A minibinder against deoxyuridine 5'-triphosphate nucleotidohydrolase

The target is deoxyuridine 5'-triphosphate nucleotidohydrolase, the enzyme that hydrolyzes dUTP to dUMP, and the binder is a helical protein of 87 residues. Every structure and every effect on binding described here is computed, not measured.

Target sequence: MKKQKHLPRIIIKVTGKQIPQYQSALAAGCDLYADIKKPITIKPGTFCCVPAGIAIEIPPGYEAQVRPRSGLAFKNGIGVLNSPGTIDADYRGEIKVILFNFSRDDFAIKPGDRIAQLIFSPIVRAHFIKVERLGATERGQGGFGHTGMKETPHAKRSTPHAKK

Starting design: SKKLTPEEAWAEFLSLYRGFMAAFQAMDFKQLRKYTFKMLDLLVDLTEEQYEAVKRKARESGSLLLPDPAKILVAKAREEKAKAAAQ

Predicted structure:
């Protein structure tokens, strides 16, 4: 065990019954399961808020996102309306998944069905510096003080006037 | 399909989308179902030029007004409609 190296993992404290699981070694997300006592039918063109029956503690510097499962989208026309819903590190409430039925057929959710996936990512906090102008790029919208005649996509920009 | 400019097709879609969002926020399931299928039916009825314009404008607005499950359903229905018209 100690001889094997593996990628660093974060520790997620979880309460509740159905602990999220990764379905493969390389899966980016772990499954969320429907915590309901009896089947729910989502009528065409409506949604249901389905509890996942868990709450998590995410370490500072990370977030979690609720993402759809591809099978529900391709086969059944089911979307996850709170995707990509960010779960911040200080959220302790129950995780809930909003499933919308875009098809014209009823869709049943049974207790314990896999309804979404949970993906963890590090976050970066920005520090903003206010400026009057941004740096120019070749794709810029005529950048600060420039107008250009273009014969090719990479033609040089002309400088309209020299004063500062 | 109507004789809409691409801009008019976008305006009509956006109007229906706003009705959908209002119904969603109000938890009005009858209206939610109504606007859902009005939006999808509009998209199925658009010409290819109009449909591409609506998709482009939705992307440019920086929003996911047309999520993947809806796009998949619309694409299938448009394909079936085109097959039926060819017969």
């Amino acid at each position: 065990m100690k001889k094997q190296k593996h990628l660093p993992r974060i520790i997620i404290k979880v309460t509740g019954k159905q602990i999220p699981q990764y379905q493969s070694a390389l899966a980016a997300g772990c499954d969320l399961y429907a915590d309901i006592k009896k089947p729910i039918t989502i009528k065409p063109g409506t949604f249901c808020c389905v509890p996942a029956g868990i709450a998590i503690e995410i370490p500072p510097g990370y977030e979690a996102q609720v993402r759809p499962r591809s099978g529900l989208a391709f086969k059944n026309g089911i979307g996850v309306l709170n995707s990509p819903g960010t779960i911040d590190a200080d959220y302790r409430g129950e995780i809930k998944v909003i499933l919308f039925n875009f098809s014209r057929d009823d869709f049943a959710i049974k207790p314990g069905d896999r309804i979404a996936q949970l993906i963890f990512s590090p976050i970066v906090r920005a520090h903003f510096i206010k400026v009057e102008r941004l740096g120019a790029t070749e794709r810029g919208q005529g950048g600060f003080g420039h107008t250009g005649m273009k014969e090719t996509p990479h033609a040089k920009r002309s400088t309209p006037h020299a004063k500062k | 399909s109507k004789k809409l400019t691409p801009e008019e097709a976008w305006a009509e879609f956006l109007s229906l989308y706003r009705g959908f969002m209002a119904a969603f926020q109000a938890m009005d399931f009858k209206q939610l179902r109504k606007y859902t299928f009005k939006m999808l039916d509009l998209l199925v009825d658009l010409t290819e030029e109009q449909y591409e314009a609506v998709k482009r404008k939705a992307r440019e607005s920086g929003s996911l007004l047309l999520p993947d499950p809806a796009k998949i359903l619309v694409a299938k229905a448009r394909e079936e409609k085109a097959k039926a018209a060819a017969q």

The starting design lies across a largely nonpolar patch of target strands and loops. Binder F20 and F24 in helix 1, M27 in the following loop, and F29, L32 and T36 in helix 2 together cover the target's F47, L81 and F100. Farther along helix 2, F37 rests on target P44, G45, S103 and R104, and D41 forms a salt bridge with R104. From helix 4, binder P69, A70 and L73 surround target F102, while I72 meets target F74. All substitutions are in the binder, and each mutant is built on the running best and compared with it.

The first mutant combines F37Y and P69E. Binder F37 covers the target's P44, G45, S103 and R104, and P69 fits against A73, G77, I78, G79 and F102. With both in place, predicted binding is far weaker than for the starting design. The mutant cannot be placed reliably on the target. A glutamate among nonpolar neighbors probably pays to shed its water, though the tyrosine may share the blame.

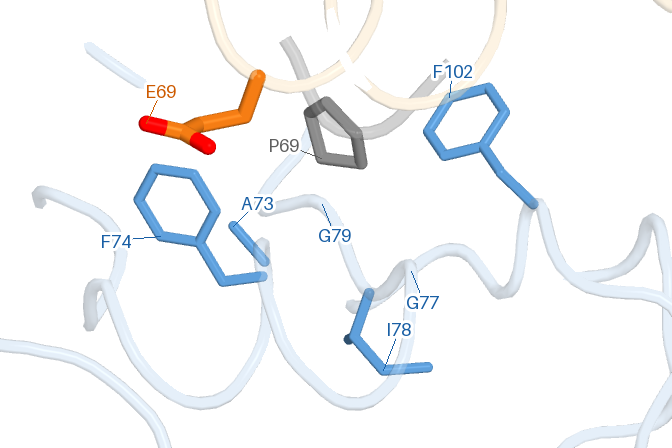
P69E overlaid on the earlier pose near target A73, G77, I78 and F102, with the old side chain gray, the new one orange and target residues blue. Here and below, any dashes link polar atoms that lie close in one sampled model; the text follows the consensus of the predictions, so the two can differ.

Next, F29D and F37D replace two binder rings, one against target F47 and the other against the P44 and R104 loops. The variant is predicted to be a far worse binder than the running best. No trustworthy pose emerges. Aspartate is short and charged, and presumably cannot cover what either ring did, even with target R104 nearby.

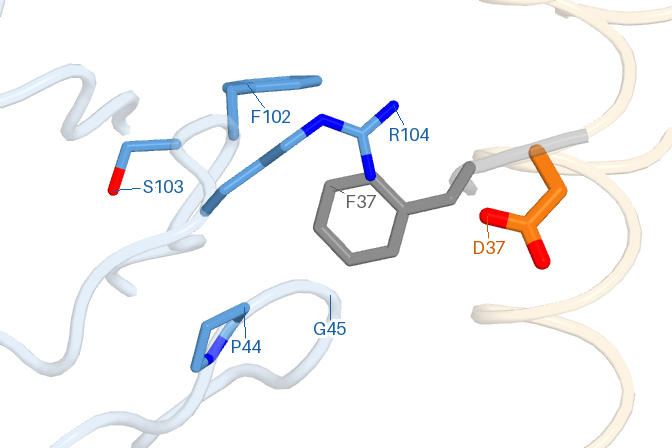
F37D beside target P44, G45, S103 and R104.

F20L and M27L alter the binder residues that lie on target F100 and F47, respectively. This variant looks like a much worse binder in the prediction. Its position on the target is uncertain. Both substitutions stay hydrophobic, so shape may matter: leucine has neither the flat face of phenylalanine nor the flexible reach of methionine.

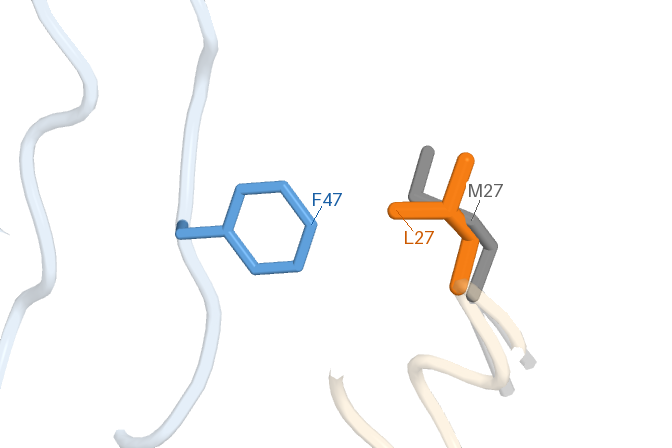
M27L overlaid on the earlier pose beside target F47.

F20Y comes with L73A. Binder F20 touches target F100, and L73 touches F102 and S103. The pair is likely a large setback for binding. The model finds no dependable arrangement. Alanine would leave part of F102 uncovered, and tyrosine may push a hydroxyl into nonpolar surroundings, but the two effects cannot be separated.

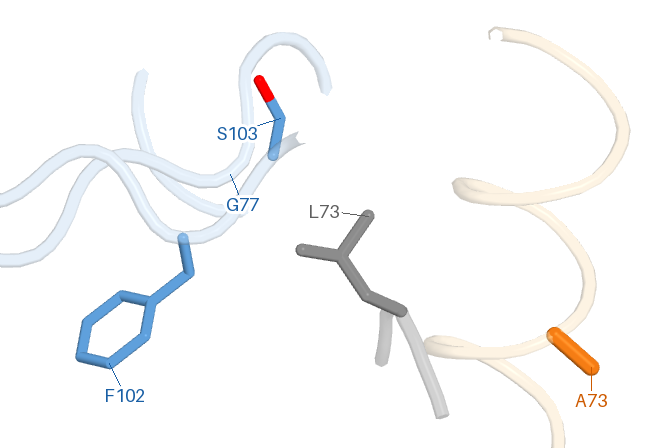
L73A overlaid on the earlier pose near target G77, F102 and S103.

The next mutant carries F29Q and K76R. Binder F29 leans on target F47, and K76 in helix 4 only grazes F74. Given these substitutions, predicted binding rises. Q29 lies against target T46 and F47 and hydrogen bonds to the F47 backbone, while R76 hydrogen bonds to the backbone of F74. Binder T36 loses its contact with G45. Both new side chains seem able to reach exposed backbone at the rim of the patch, and either or both could supply the gain. This mutant becomes the running best, and both substitutions carry forward.

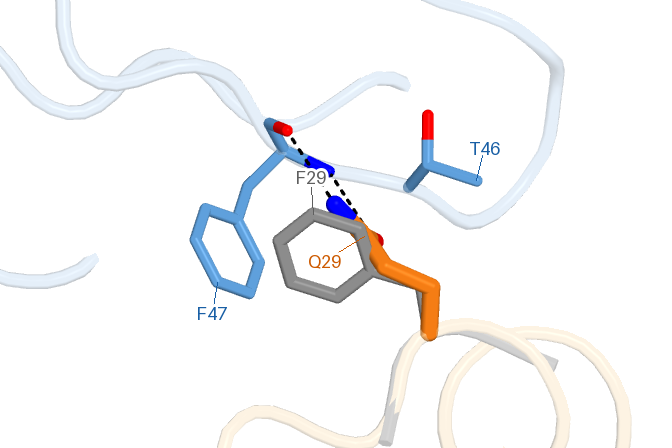
F29Q beside target T46 and F47, with the old binder overlaid on the new pose.

F37Y returns, now with A70V. Binder F37 spans target P44, G45, S103 and R104, and A70 touches F102. The variant's predicted affinity is lower than that of the running best. V70 still meets F102, but Y37 retains only R104. The hydroxyl may move the ring out of its seat, although the bulkier valine could also contribute.

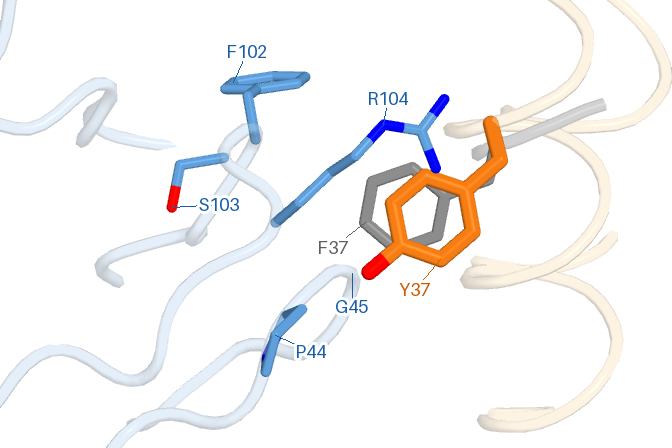
F37Y among target P44, G45, F102, S103 and R104.

Q29E and R33E both sit in helix 2. Binder Q29 contacts target T46 and F47 and bonds to the F47 backbone. R33 hydrogen bonds to the backbone of P44, lies against G45, and shares a backbone-to-backbone hydrogen bond with G45. With the two glutamates in place, binding is expected to be far weaker. No pose is well supported. A charged glutamate side chain cannot donate hydrogen bonds as glutamine and arginine can, which plausibly leaves target carbonyls without partners.

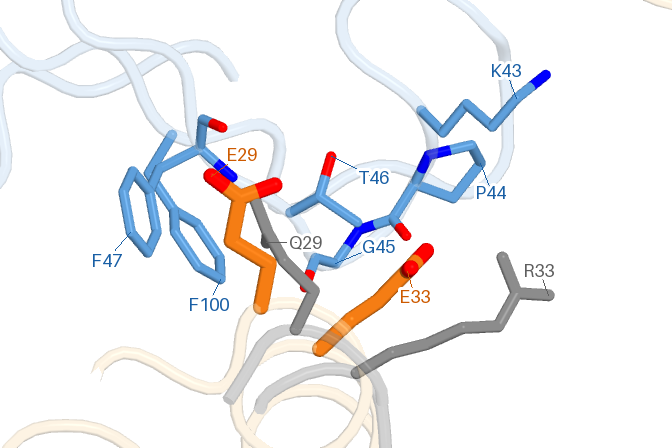
Q29E and R33E overlaid on the earlier pose near target P44, G45, T46 and F47.

E60W is paired with A70M. Binder E60 in helix 3 just brushes target M149, and A70 sits against F102. The variant is computed to be about as good a binder as the running best. W60 only skims G143, M70 keeps the contact with F102, and binder T36 picks up G45 and F102. Position 60 seems too peripheral to matter much, and position 70 appears to have room for a flexible side chain. Neither substitution is kept.

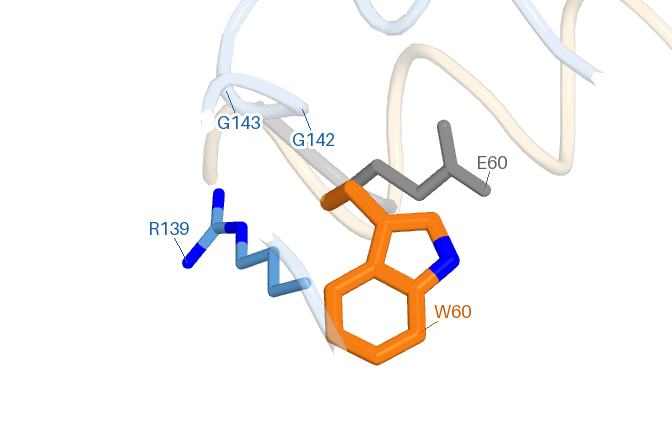
E60W near target R139, G142 and G143, with the old binder overlaid on the new pose.

Another mutant joins F37Y to E60D, changing the binder ring on target P44, G45, S103 and R104 and the glutamate that faintly touches M149. It looks like a worse binder than the running best in the model. Y37 rests on P44, G45 and R104 and hydrogen bonds to the backbones of G45 and S103, while D60 makes no lasting contact. The contacts do not readily explain the loss. Since E60 did so little, tyrosine is the likelier cause, and new hydrogen bonds evidently do not guarantee a predicted gain.

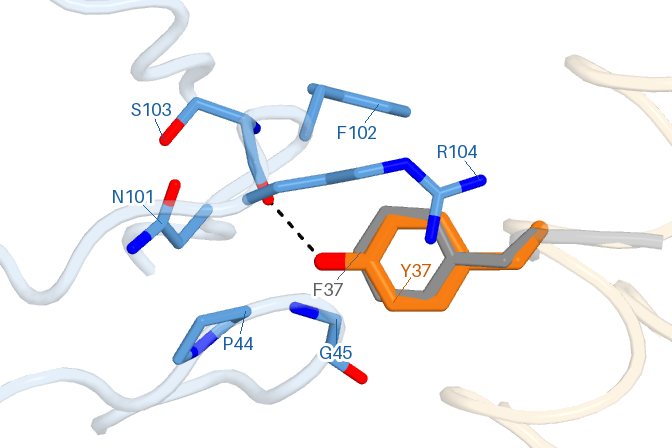
F37Y beside target P44, G45, N101, S103 and R104.

F37H and L73A change the binder's ring between the target's P44 and R104 loops and its leucine on F102 and S103. The combination is likely a major setback for binding. The complex has no reliable geometry. Histidine is smaller and more polar than phenylalanine, so nonpolar cover is probably thinned at both sites.

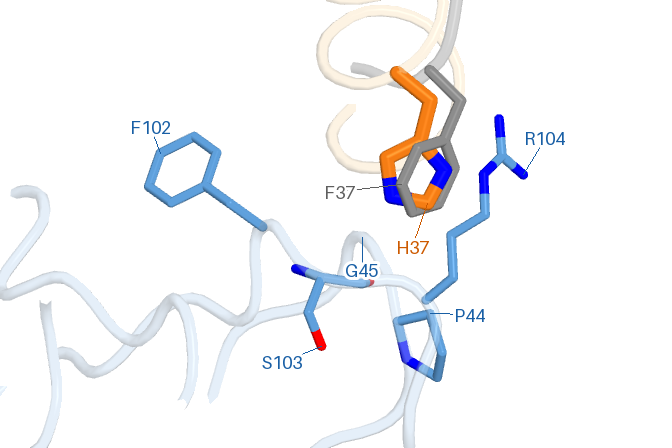
F37H overlaid on the earlier pose near target P44, G45, S103 and R104.

R33M and F37S fall one turn apart on helix 2, where R33 bonds to the target backbone at P44 and G45, and F37 covers those residues along with S103 and R104. Given this pair, predicted binding drops sharply. The binder finds no convincing placement. Methionine offers no comparable donor and serine little surface, which may release the P44 loop from both sides.

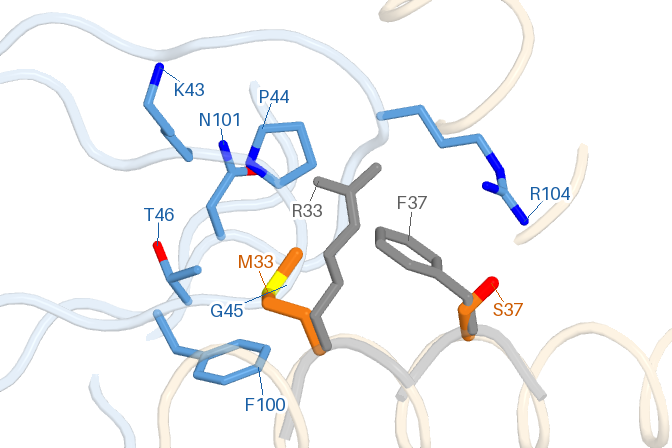
R33M and F37S overlaid on the earlier pose near target P44, G45 and R104.

R33E is next combined with L73A, replacing the arginine on target P44 and G45 and the leucine on F102 and S103. The variant's computed affinity is far lower than that of the running best. Its pose is unresolved. Losing a donor at one site and bulk at another could account for this. Every mutant with L73A has fared very poorly, though it never appears alone.

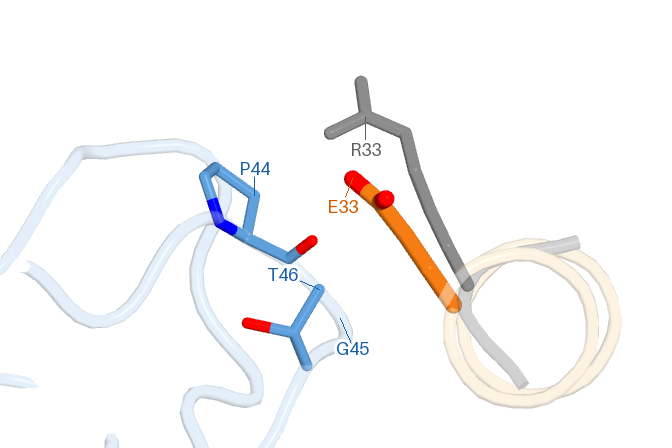
R33E overlaid on the earlier pose beside target P44, G45 and T46.

F24Y comes with F37M. In the running best, binder F24 rests on target L81, and F37 on P44, G45, S103 and R104. With these in place, modelled binding is far weaker. No credible pose results. A hydroxyl may be unwelcome next to L81, and methionine, though nonpolar, may be a poor stand-in for a rigid ring.

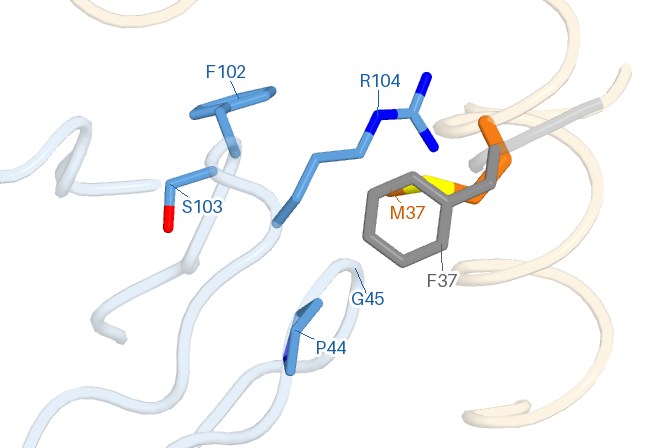
F37M among target P44, G45, S103 and R104.

T36I and R76L make the binder more hydrophobic where T36 touches target F100 and where R76 bonds to the F74 backbone. The variant is predicted to be a worse binder than the running best. I36 reaches both F100 and F102, but L76 has no persistent contact, and the backbone hydrogen bond between binder R33 and target G45 disappears. The extra packing apparently does not repay the lost hydrogen bonds.

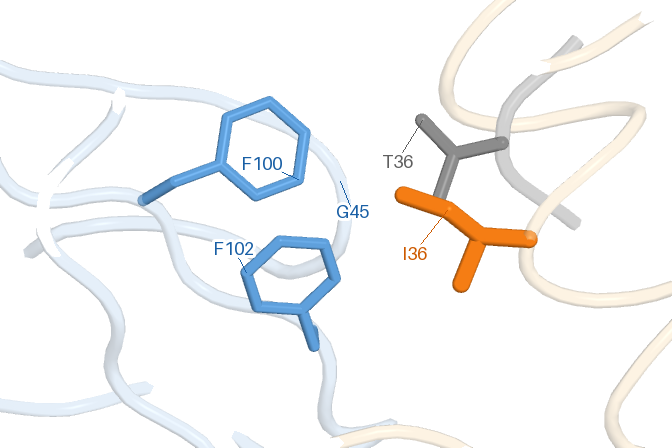
T36I beside target G45, F100 and F102.

R56H and L73K change a helix 3 arginine that has no regular contact with the target and the leucine on target F102 and S103. The variant looks like a much worse binder by computation. It cannot be positioned with any certainty. L73K is the stronger suspect, since it brings a charge to an aromatic surface. Together with the alanine mutants, this suggests that position 73 needs both bulk and nonpolar character.

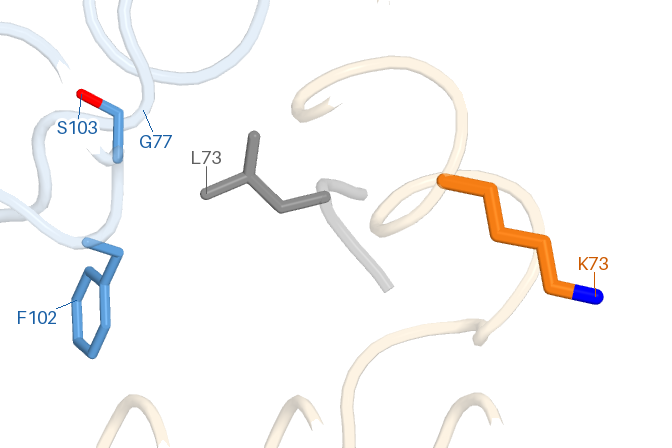
L73K overlaid on the earlier pose near target G77, F102 and S103.

D41T is paired with K57E. Binder D41 forms the salt bridge with target R104, while K57 in helix 3 stays mostly clear of the target. The pair is likely a severe setback for binding. No binding mode is well defined. Threonine cannot form the salt bridge, which is the simplest explanation, though the charge reversal could also disturb the binder itself.

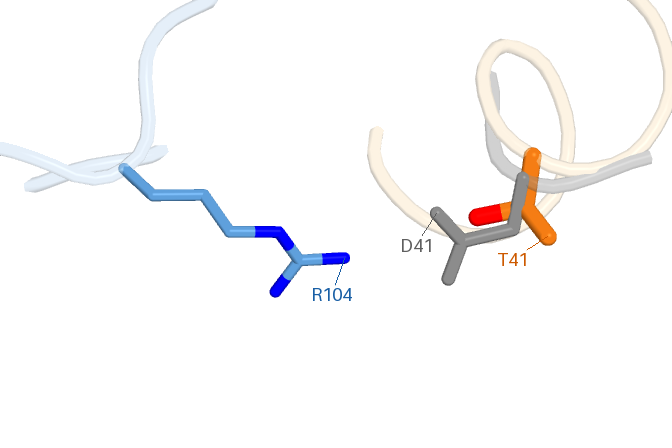
D41T overlaid on the earlier pose beside target R104.

The next mutant carries Y51W and P69T. Binder Y51 in helix 3 makes no consistent contact with the target, and P69 fits against A73, G77, I78 and F102. Given these substitutions, predicted binding rises greatly. The pose shifts: W51 remains off the interface, and T69 touches only F102. Binder F24 gains target I98, and T36 gains G45 and F102, while Q29 loses its hold on F47 and R33 loses its backbone bond with G45. Replacing proline with a small uncharged residue may let helix 4 settle differently, or tryptophan may adjust the binder's own packing; neither can be credited alone. This mutant becomes the running best.

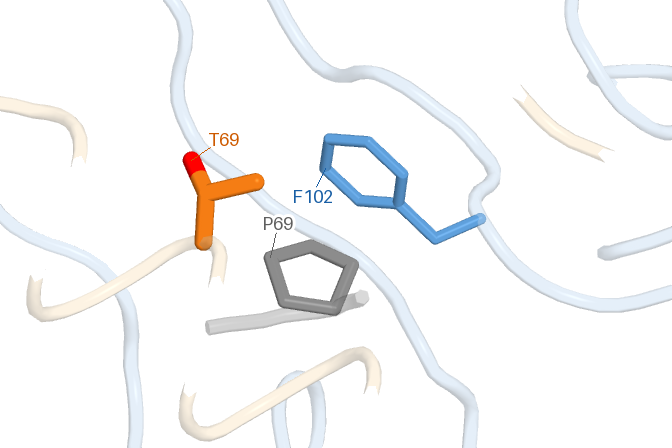
P69T beside target F102, with the old binder overlaid on the new pose.

That mutant is the best design overall. It carries F29Q, Y51W, P69T and K76R, has a confidently modelled interface, and is predicted to bind far better than the starting design.

Final design: SKKLTPEEAWAEFLSLYRGFMAAFQAMDQKQLRKYTFKMLDLLVDLTEEQWEAVKRKARESGSLLLPDTAKILVARAREEKAKAAAQ

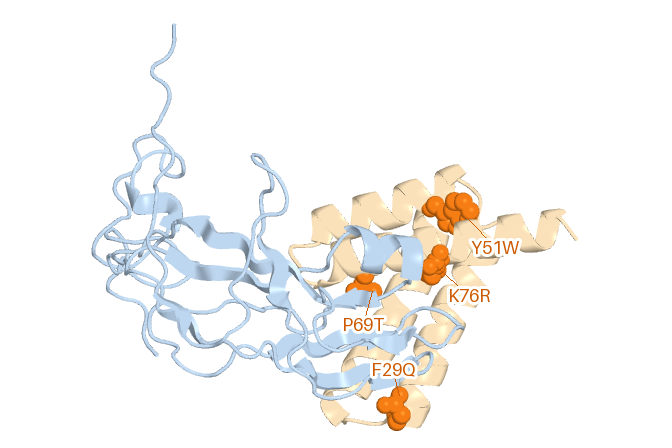
The whole final complex, with the target pale blue, the binder pale orange and the side chains that differ from the start as orange spheres.

The predictions favor a binder that covers the target's F47, L81, I98, F100 and F102 with well-fitted, mostly nonpolar side chains. In the best design these are F20, F24, M27, L32 and T36 from one side, and L65, T69, I72 and L73 from helix 4. They also favor phenylalanine at position 37, against target P44, since every mutant that replaces it fares worse, whatever accompanies the change.

Around the rim, the predictions favor hydrogen-bond donors facing target backbone, with R33 at P44 and R76 at F74 and K75. Acids suit the target's arginines, with D41 and E80 pairing with R104, and D68 with R67. Glutamine at position 29 belongs to an improved mutant, but its bond to F47 does not survive the shift in pose.

They disfavor acids at binder positions 29, 33 and 69, tyrosine at 20, 24 and 37, leucine at 20, 27 and 76, a small or charged residue at 73, and loss of the acid at 41. Because every mutant carries two substitutions, these preferences are inferences, firmest where several different mutants agree.